# Antibody Fv designs against a Paenibacillus DNA-binding protein

The target was a DNA-binding protein from Paenibacillus: MLSRNELPNNLTAKNIHDFTNIKLRTVYDLMNKSPERGGIPDVFKIGKPLYAPRESFLRWWDEQQEVGRLHKTS

The starting Fv, numbered sequentially along each chain, was: VH: QVQLQQSGPELVRPGASVKISCKASGYTFTDHIMNWVKQRPGQGLEWIGWIMPRYDVAKYNEKFKGKATLTVDKSSSTAFMQLSSLTSEDSAVYFCATRISAPFHYWGQGTTVTVSS VL: DIVMTQAAFSNPVTLGTSASISCRSSKSLESLLFGDALYWYLQRPGQSPQLLIYRASNRASGVPDRFSGSGSGTDFALRISRVEAEDVGVYYCGQSVELPLTFGTGTKLELK

The predicted pose of the binder on its target:
Amino acid sequence: MLSRNELPNNLTAKNIHDFTNIKLRTVYDLMNKSPERGGIPDVFKIGKPLYAPRESFLRWWDEQQEVGRLHKTS
Amino acid sequence: QVQLQQSGPELVRPGASVKISCKASGYTFTDHIMNWVKQRPGQGLEWIGWIMPRYDVAKYNEKFKGKATLTVDKSSSTAFMQLSSLTSEDSAVYFCATRISAPFHYWGQGTTVTVSS
Amino acid sequence: DIVMTQAAFSNPVTLGTSASISCRSSKSLESLLFGDALYWYLQRPGQSPQLLIYRASNRASGVPDRFSGSGSGTDFALRISRVEAEDVGVYYCGQSVELPLTFGTGTKLELK
């Protein structure tokens, strides 16, 4: 299991998958979803891949563990 | 061994404020959200809010906005809750509770606040 | 707000027999990340609440195997086989699907 200290400063979808065990497809969906709808905040793009800043992602992840804001798809 | 040690009982007058502490040990304080819960006799358990110590960011139950203020001191691994403009409705036992496997996994011993005229 | 409904009292039980405590939510507790975000707590007289069951069916560390949780969606139950005197207290269910976090009103377990 990957620790918080082992995470890079900017996370790819694979980094998030490896840390959370959320399926990679779902991670991409969360990175493309607006924060207001429960998506990962502050996602940005440099070239092809999407990135989430480490601290933005960890804050989001901590909230998901306390509150399951993400409901199954309607 | 996770432990949450709360400050002692408070007897206060209406209109005053009180600040309750919750000192954490046995885990990394900044890794886990700290919740606060109110229990009045016959009223069950009410979630007041939570604070994320890593970010010093709080969220509140709308019912307690303006009543409760949550803060932390990371250097002492201590969470605080201030209750303002006290009324008899605020007389209760207040718990801190931290999350490991569940939102309210480990609980403090409770702090009794009594508001008397 | 998600309302969590419990009966105020269980039927009084004889030591060594089983008890069941129900909890119903006003909204589904299924979550993407955690399955059913339903938790059971026991508050013994004069004590702080103690976690018994997390995510509907998982026993917390140190909780005897005579406690078990079941149910999904909106209907959940806590079963206690071979009730012991130390099981007397108030049982709360709680949800973590959405804010505000909410608890049931509690079910008091009494011995005959």

All structures and binding effects described here are computational predictions that only experiment could confirm.

## 1. Heavy-chain R99Q

The first design made the replacement R99Q in heavy-chain CDR-H3, and the modelled interface deteriorated. Glutamine is polar but lacks arginine's charge and reach. Neither this design nor its parent, the starting Fv, docked convincingly, so no particular contact could be blamed.

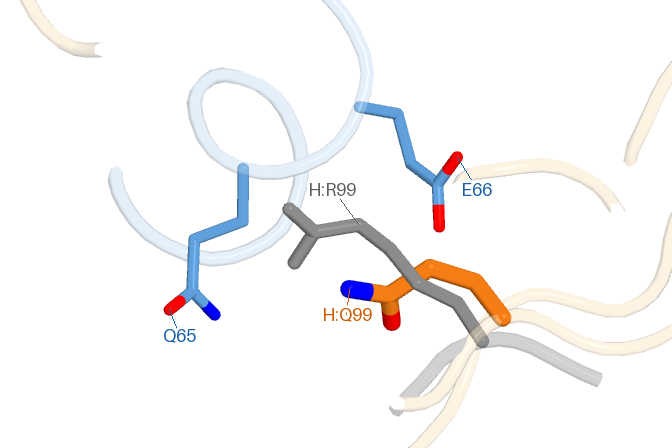
Heavy-chain R99Q with target Gln65 and Glu66, showing the old side chain in gray, the new one in orange and target residues in blue. Only one of the repeated predictions is pictured each time, with dashes for its possible hydrogen bonds; only those that persist from model to model count as bonds in the text.

## 2. Light-chain L99I

With L99I in light-chain CDR-L3, the modelled interface also deteriorated. Isoleucine keeps leucine's size and hydrophobicity but branches closer to the backbone. Shape may therefore have mattered, although the binding mode remained uncertain.

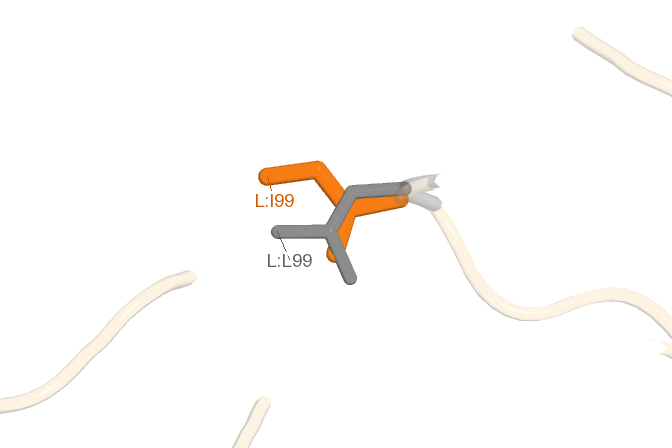
Light-chain L99I, with the parent superimposed on the new pose and no target residue near enough to show.

## 3. Light-chain E98T

The neighbouring replacement, light-chain E98T, left the modelled interface essentially unchanged. Removing this negative charge from CDR-L3 made no evident difference, and the Fv still lacked a dependable pose.

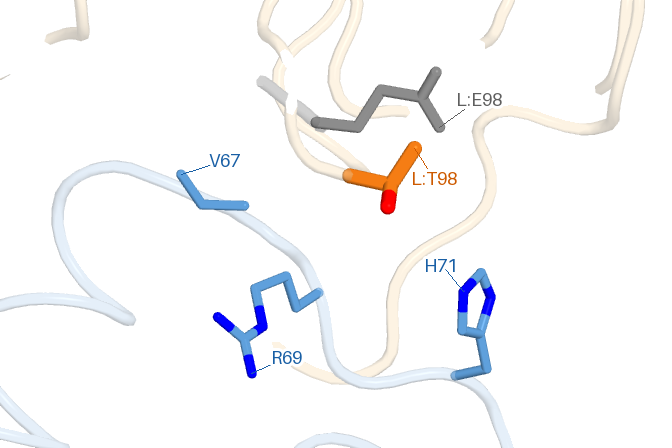
Light-chain E98T with target Val67, Arg69 and His71.

## 4. Light-chain S96Y

Light-chain S96Y, also in CDR-L3, caused the modelled interface to deteriorate. A large phenolic side chain may have been hard to accommodate in place of serine, but the docking was too uncertain to confirm that.

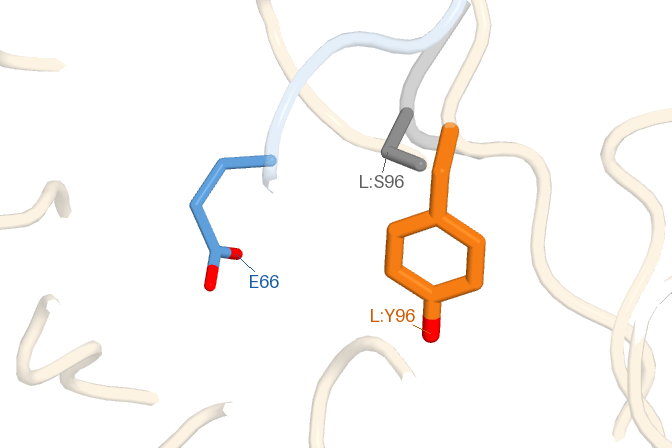
Light-chain S96Y with target Glu66.

## 5. Heavy-chain I100V

After heavy-chain I100V in CDR-H3, the modelled interface was about as good as the parent's. The slightly smaller valine made no persistent contact with the target, consistent with a position that contributed little directly.

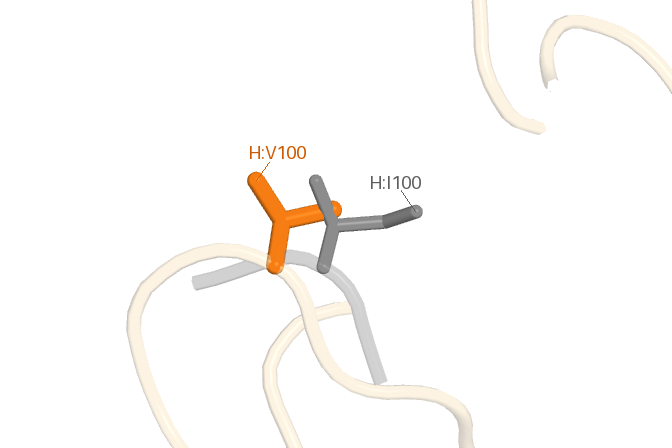
Heavy-chain I100V, with no target residue close enough to draw.

## 6. Heavy-chain R99I

Heavy-chain R99I was tried next, and the modelled interface deteriorated. Both a polar and a hydrophobic substitute had now fared worse than arginine, suggesting that its length or charge was useful. There was still no reliable pose in which to check.

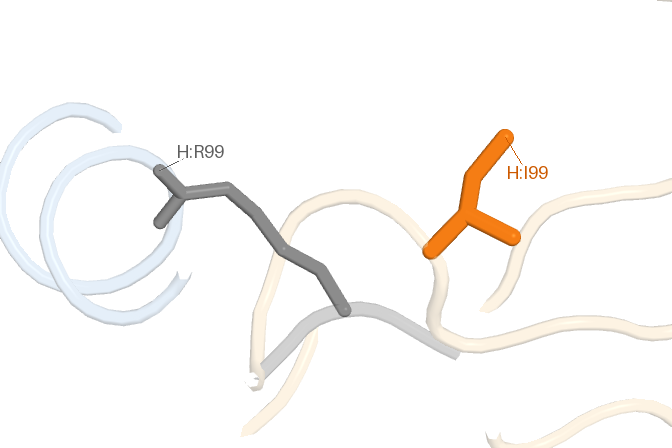
Heavy-chain R99I, with the parent overlaid on the new pose and no target residue in range.

## 7. Heavy-chain R54N

In CDR-H2, heavy-chain R54N led to a deterioration of the modelled interface. A long cationic side chain gave way to a short neutral amide, but neither complex was defined well enough to reveal what had been lost.

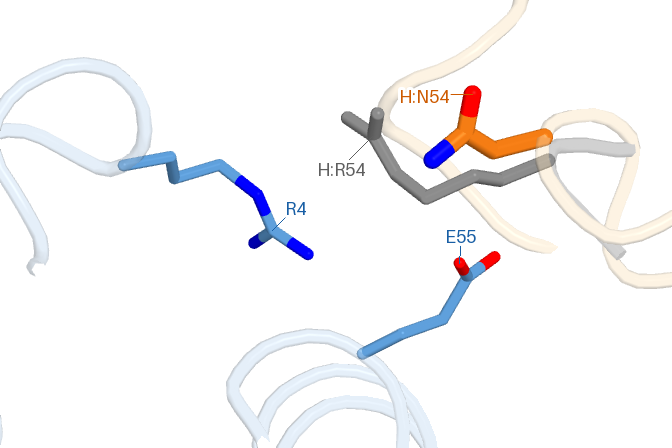
Heavy-chain R54N with target Arg4 and Glu55.

## 8. Light-chain S96H

With light-chain S96H, the modelled interface improved. Whereas the serine-containing parent had no settled pose, His96 hydrogen-bonded to the backbone of target Glu66, and its own main chain bonded to that of target Gly68. The imidazole plausibly offered a polar group at the right distance, where serine was too short and tyrosine too bulky. This design became the parent.

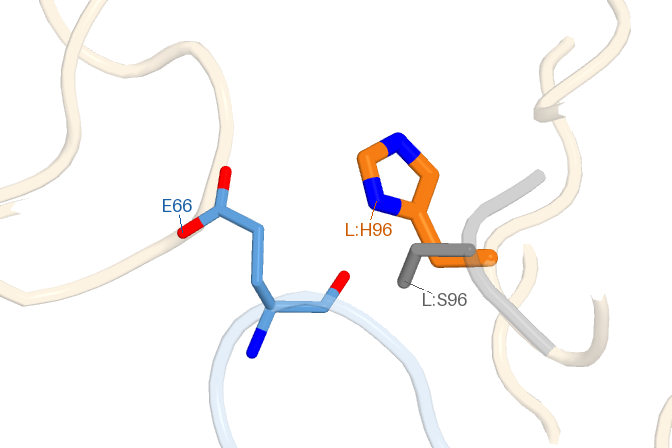
Light-chain S96H with target Glu66.

## 9. Heavy-chain D31N

The modelled interface held steady with heavy-chain D31N in CDR-H1. Asp31 had only grazed target Arg4 and Asp62, while the asparagine rested against Arg4. Closer packing may have offset the loss of a charge complementary to that arginine. The replacement was not kept.

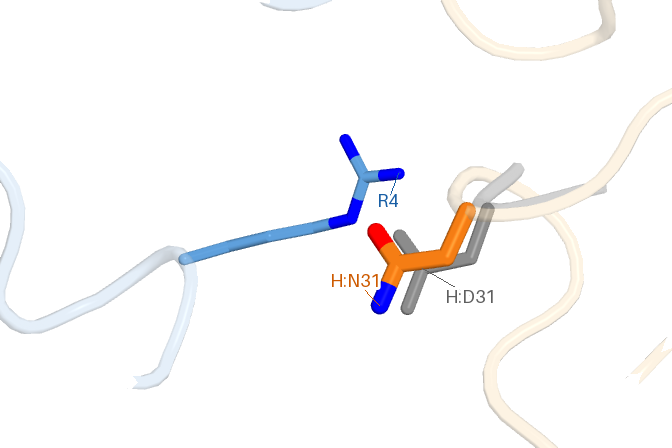
Heavy-chain D31N with target Arg4.

## 10. Heavy-chain V57E

Heavy-chain V57E in CDR-H2 made no appreciable difference to the modelled interface. Valine had lain against target Arg59, and glutamate formed a salt bridge with it instead. The ion pair may only just have repaid the cost of stripping water from the charges. Valine stayed.

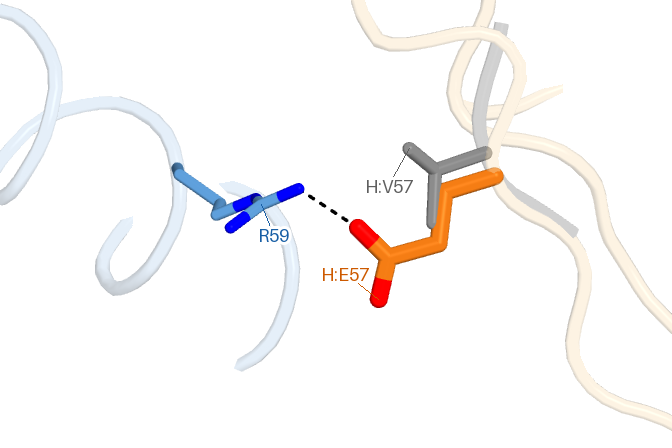
Heavy-chain V57E with target Arg59.

## 11. Heavy-chain D31Y

Heavy-chain D31Y likewise left the modelled interface on a par with the parent's. In place of aspartate's glancing contacts, tyrosine leaned on target Arg4 and hydrogen-bonded to Asn5. Heavy-chain Arg54 also gained a salt bridge with target Glu55, and heavy-chain Tyr55 a hydrogen bond to the backbone of target Arg59. Why these additions brought no benefit was unclear, and Asp31 was retained.

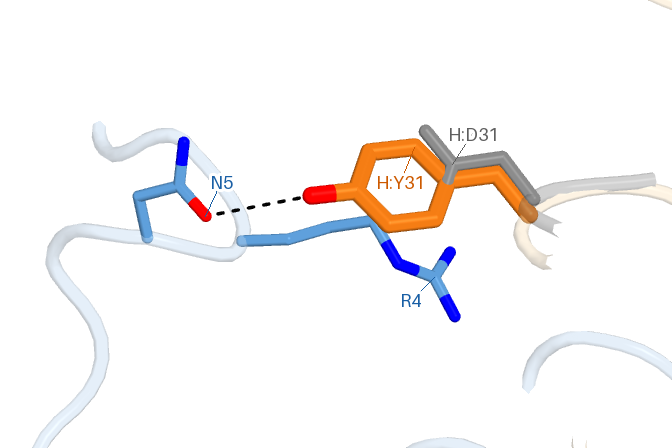
Heavy-chain D31Y with target Arg4 and Asn5.

## 12. Heavy-chain Y55W

On heavy-chain Y55W in CDR-H2, the modelled interface improved greatly. Tyrosine had hydrogen-bonded to target Glu55 and lain against Arg59. Tryptophan preserved both interactions and also reached Leu58, so the larger indole probably covered more of this helix while still supplying a hydrogen-bond donor.

Next door, heavy-chain Arg54 gained a salt bridge with target Glu55, though it also approached the like-charged target Arg54. Light-chain Leu33 exchanged contact with target Ile22 for Trp60. This design took over as the parent.

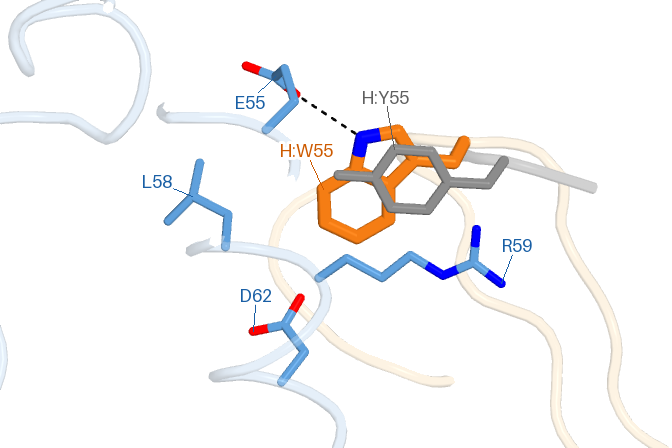
Heavy-chain Y55W with target Glu55, Leu58, Arg59 and Asp62.

## 13. Light-chain L32R

The modelled interface deteriorated with light-chain L32R in CDR-L1. Leu32 had shared a main-chain hydrogen bond with target Gly68. Arginine lost this, instead touching target Gly38 and bonding to its backbone, with its charge close to target Lys33. Light-chain Leu33 also shifted from target Leu30 to Ile22. Repulsion and the lost backbone pairing probably outweighed the new contacts.

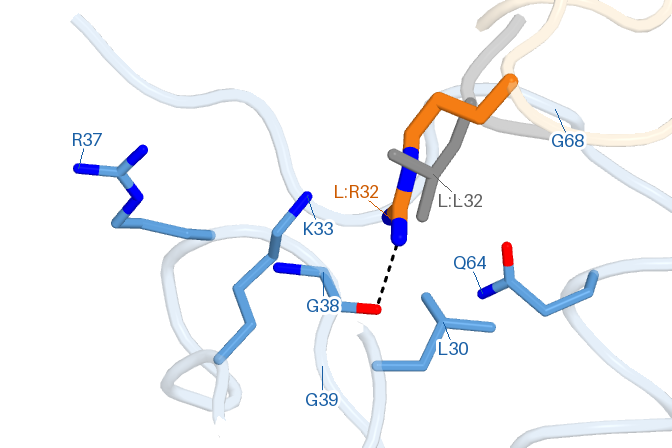
Light-chain L32R with nearby target residues, including Lys33, Gly38 and Gly68.

## 14. Heavy-chain F104K

Heavy-chain F104K in CDR-H3 improved the modelled interface. The contacts did not explain why: phenylalanine had just brushed target Glu66, and lysine had no lasting partner on the target. Light-chain Leu33 and Phe34 even lost their contacts with target Leu30 and Gln64, respectively. An indirect effect on loop shape or overall charge was possible. Lys104 was carried into the new parent.

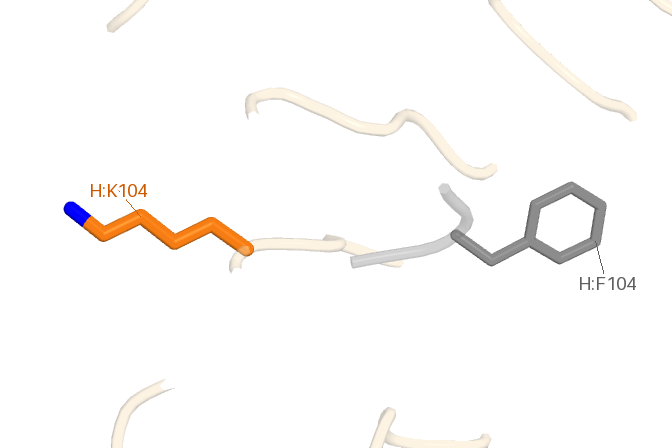
Heavy-chain F104K, with the parent superimposed on the new pose and no target residue within drawing distance.

## 15. Heavy-chain R99W

With heavy-chain R99W, the modelled interface deteriorated sharply. Arginine had rested against target Gln65, whereas tryptophan only skimmed Glu66, and the pose shifted. Heavy-chain Arg54 moved away from target Arg54, but both it and heavy-chain Trp55 lost their bonds to target Glu55. Together with the glutamine and isoleucine results, this suggested that a long, flexible, positive side chain helped to seat the Fv.

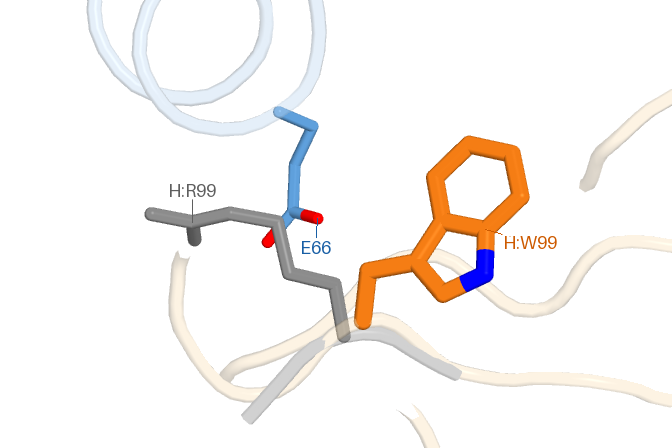
Heavy-chain R99W with target Glu66, the parent overlaid on the new pose.

## 16. Heavy-chain R54L

A large deterioration of the modelled interface followed heavy-chain R54L. The arginine had formed a salt bridge with target Glu55 despite lying near target Arg4 and Arg54. Leucine removed both the attraction and the repulsion, keeping only a faint contact with Arg4.

Heavy-chain Trp55 now touched target Glu55 without hydrogen-bonding, light-chain Leu32 lost its bond to target Gly68, and light-chain Phe34 left target Gln65. New contacts from heavy-chain Trp50 to target Glu63 and from heavy-chain Arg99 to the Gln65 backbone did not compensate. Since asparagine had also fared worse here, the salt bridge seemed worth its positively charged surroundings.

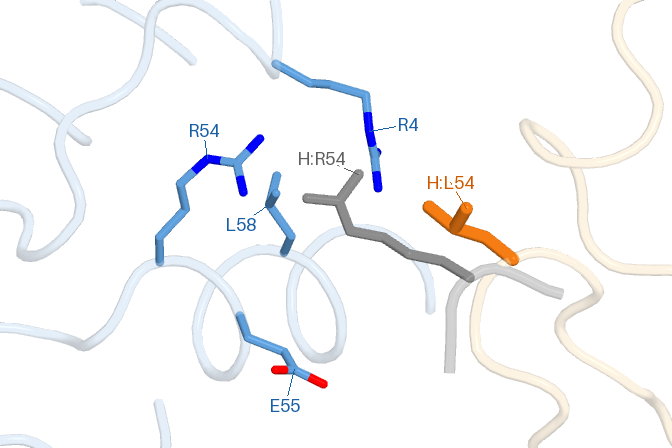
Heavy-chain R54L with target Arg4, Arg54, Glu55 and Leu58.

## 17. Light-chain E30M

Light-chain E30M in CDR-L1 made the modelled interface deteriorate. The backbone of Glu30 had hydrogen-bonded to target Arg69, which methionine scarcely reached. Heavy-chain Arg99 gained contact with target Glu66, and light-chain Phe34 with target Gln64. Because the lost bond came from the main chain, glutamate may have acted indirectly, holding the loop near this basic stretch of the target.

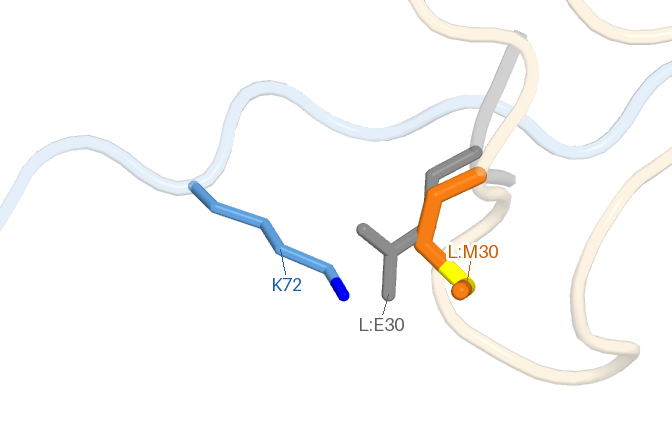
Light-chain E30M with target Lys72.

## 18. Light-chain L99T

After light-chain L99T, the modelled interface deteriorated severely. Leucine had nestled against target Val67, but the shorter, more polar threonine hardly met it, and light-chain Leu101 lost hold of Val67 too. Gains from heavy-chain Trp50 to target Glu63, heavy-chain Arg99 to the Gln65 backbone and light-chain Phe34 to Gln64 were not enough. Isoleucine and threonine both branch at the beta carbon, so leucine's shape probably mattered along with its hydrophobicity.

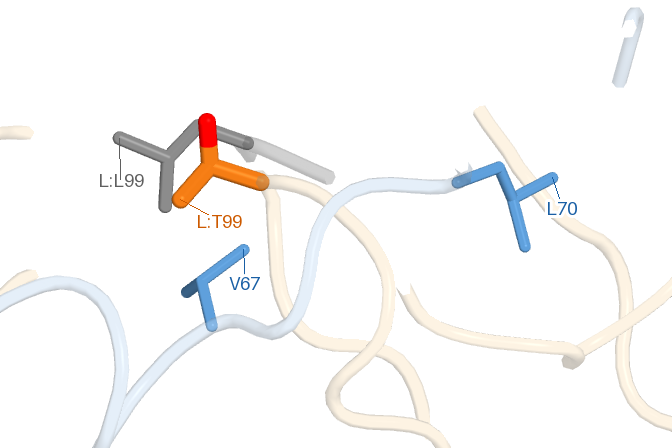
Light-chain L99T with target Val67 and Leu70.

## What the predictions favor

The best design was the one from step 14, combining light-chain S96H with heavy-chain Y55W and F104K. Its modelled interface was far better than that of the starting Fv, though predicted with only moderate confidence.

Its sequence was: VH: QVQLQQSGPELVRPGASVKISCKASGYTFTDHIMNWVKQRPGQGLEWIGWIMPRWDVAKYNEKFKGKATLTVDKSSSTAFMQLSSLTSEDSAVYFCATRISAPKHYWGQGTTVTVSS VL: DIVMTQAAFSNPVTLGTSASISCRSSKSLESLLFGDALYWYLQRPGQSPQLLIYRASNRASGVPDRFSGSGSGTDFALRISRVEAEDVGVYYCGQHVELPLTFGTGTKLELK

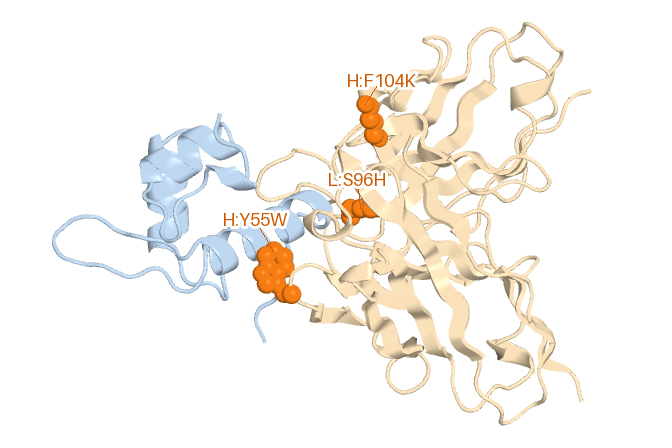
The final complex, with the target in pale blue, the binder in pale orange and side chains that differ from the start as orange spheres.

Along the target helix bearing Glu55, Leu58 and Arg59, the predictions favored a broad aromatic hydrogen-bond donor at heavy-chain 55, with arginine beside it at 54 to pair with Glu55. Further along, heavy-chain Lys59 paired with target Glu63, Asn35 bonded to Glu66, and Trp50 lay against Glu66 and Val67, although none of these binder residues was varied. Arginine was preferred at heavy-chain 99, beside target Gln65.

Around the target's Val67–Arg69 loop, they favored hydrophobic cover and backbone hydrogen bonds. Light-chain Leu99 and Leu101 covered Val67, His96 engaged the main chain of Glu66 and Gly68, and Glu30, Leu32 and Val97 added backbone bonds to Gly68 or Arg69. Lysine was preferred to phenylalanine at heavy-chain 104 for reasons that remained unclear, while heavy-chain 31, 57 and 100 and light-chain 98 tolerated the replacements tried.

The models argued against giving up either heavy-chain arginine at 54 or 99, or placing a positive charge at light-chain 32 near target Lys33. They also disfavored methionine at light-chain 30, tyrosine at light-chain 96 and beta-branched side chains at light-chain 99.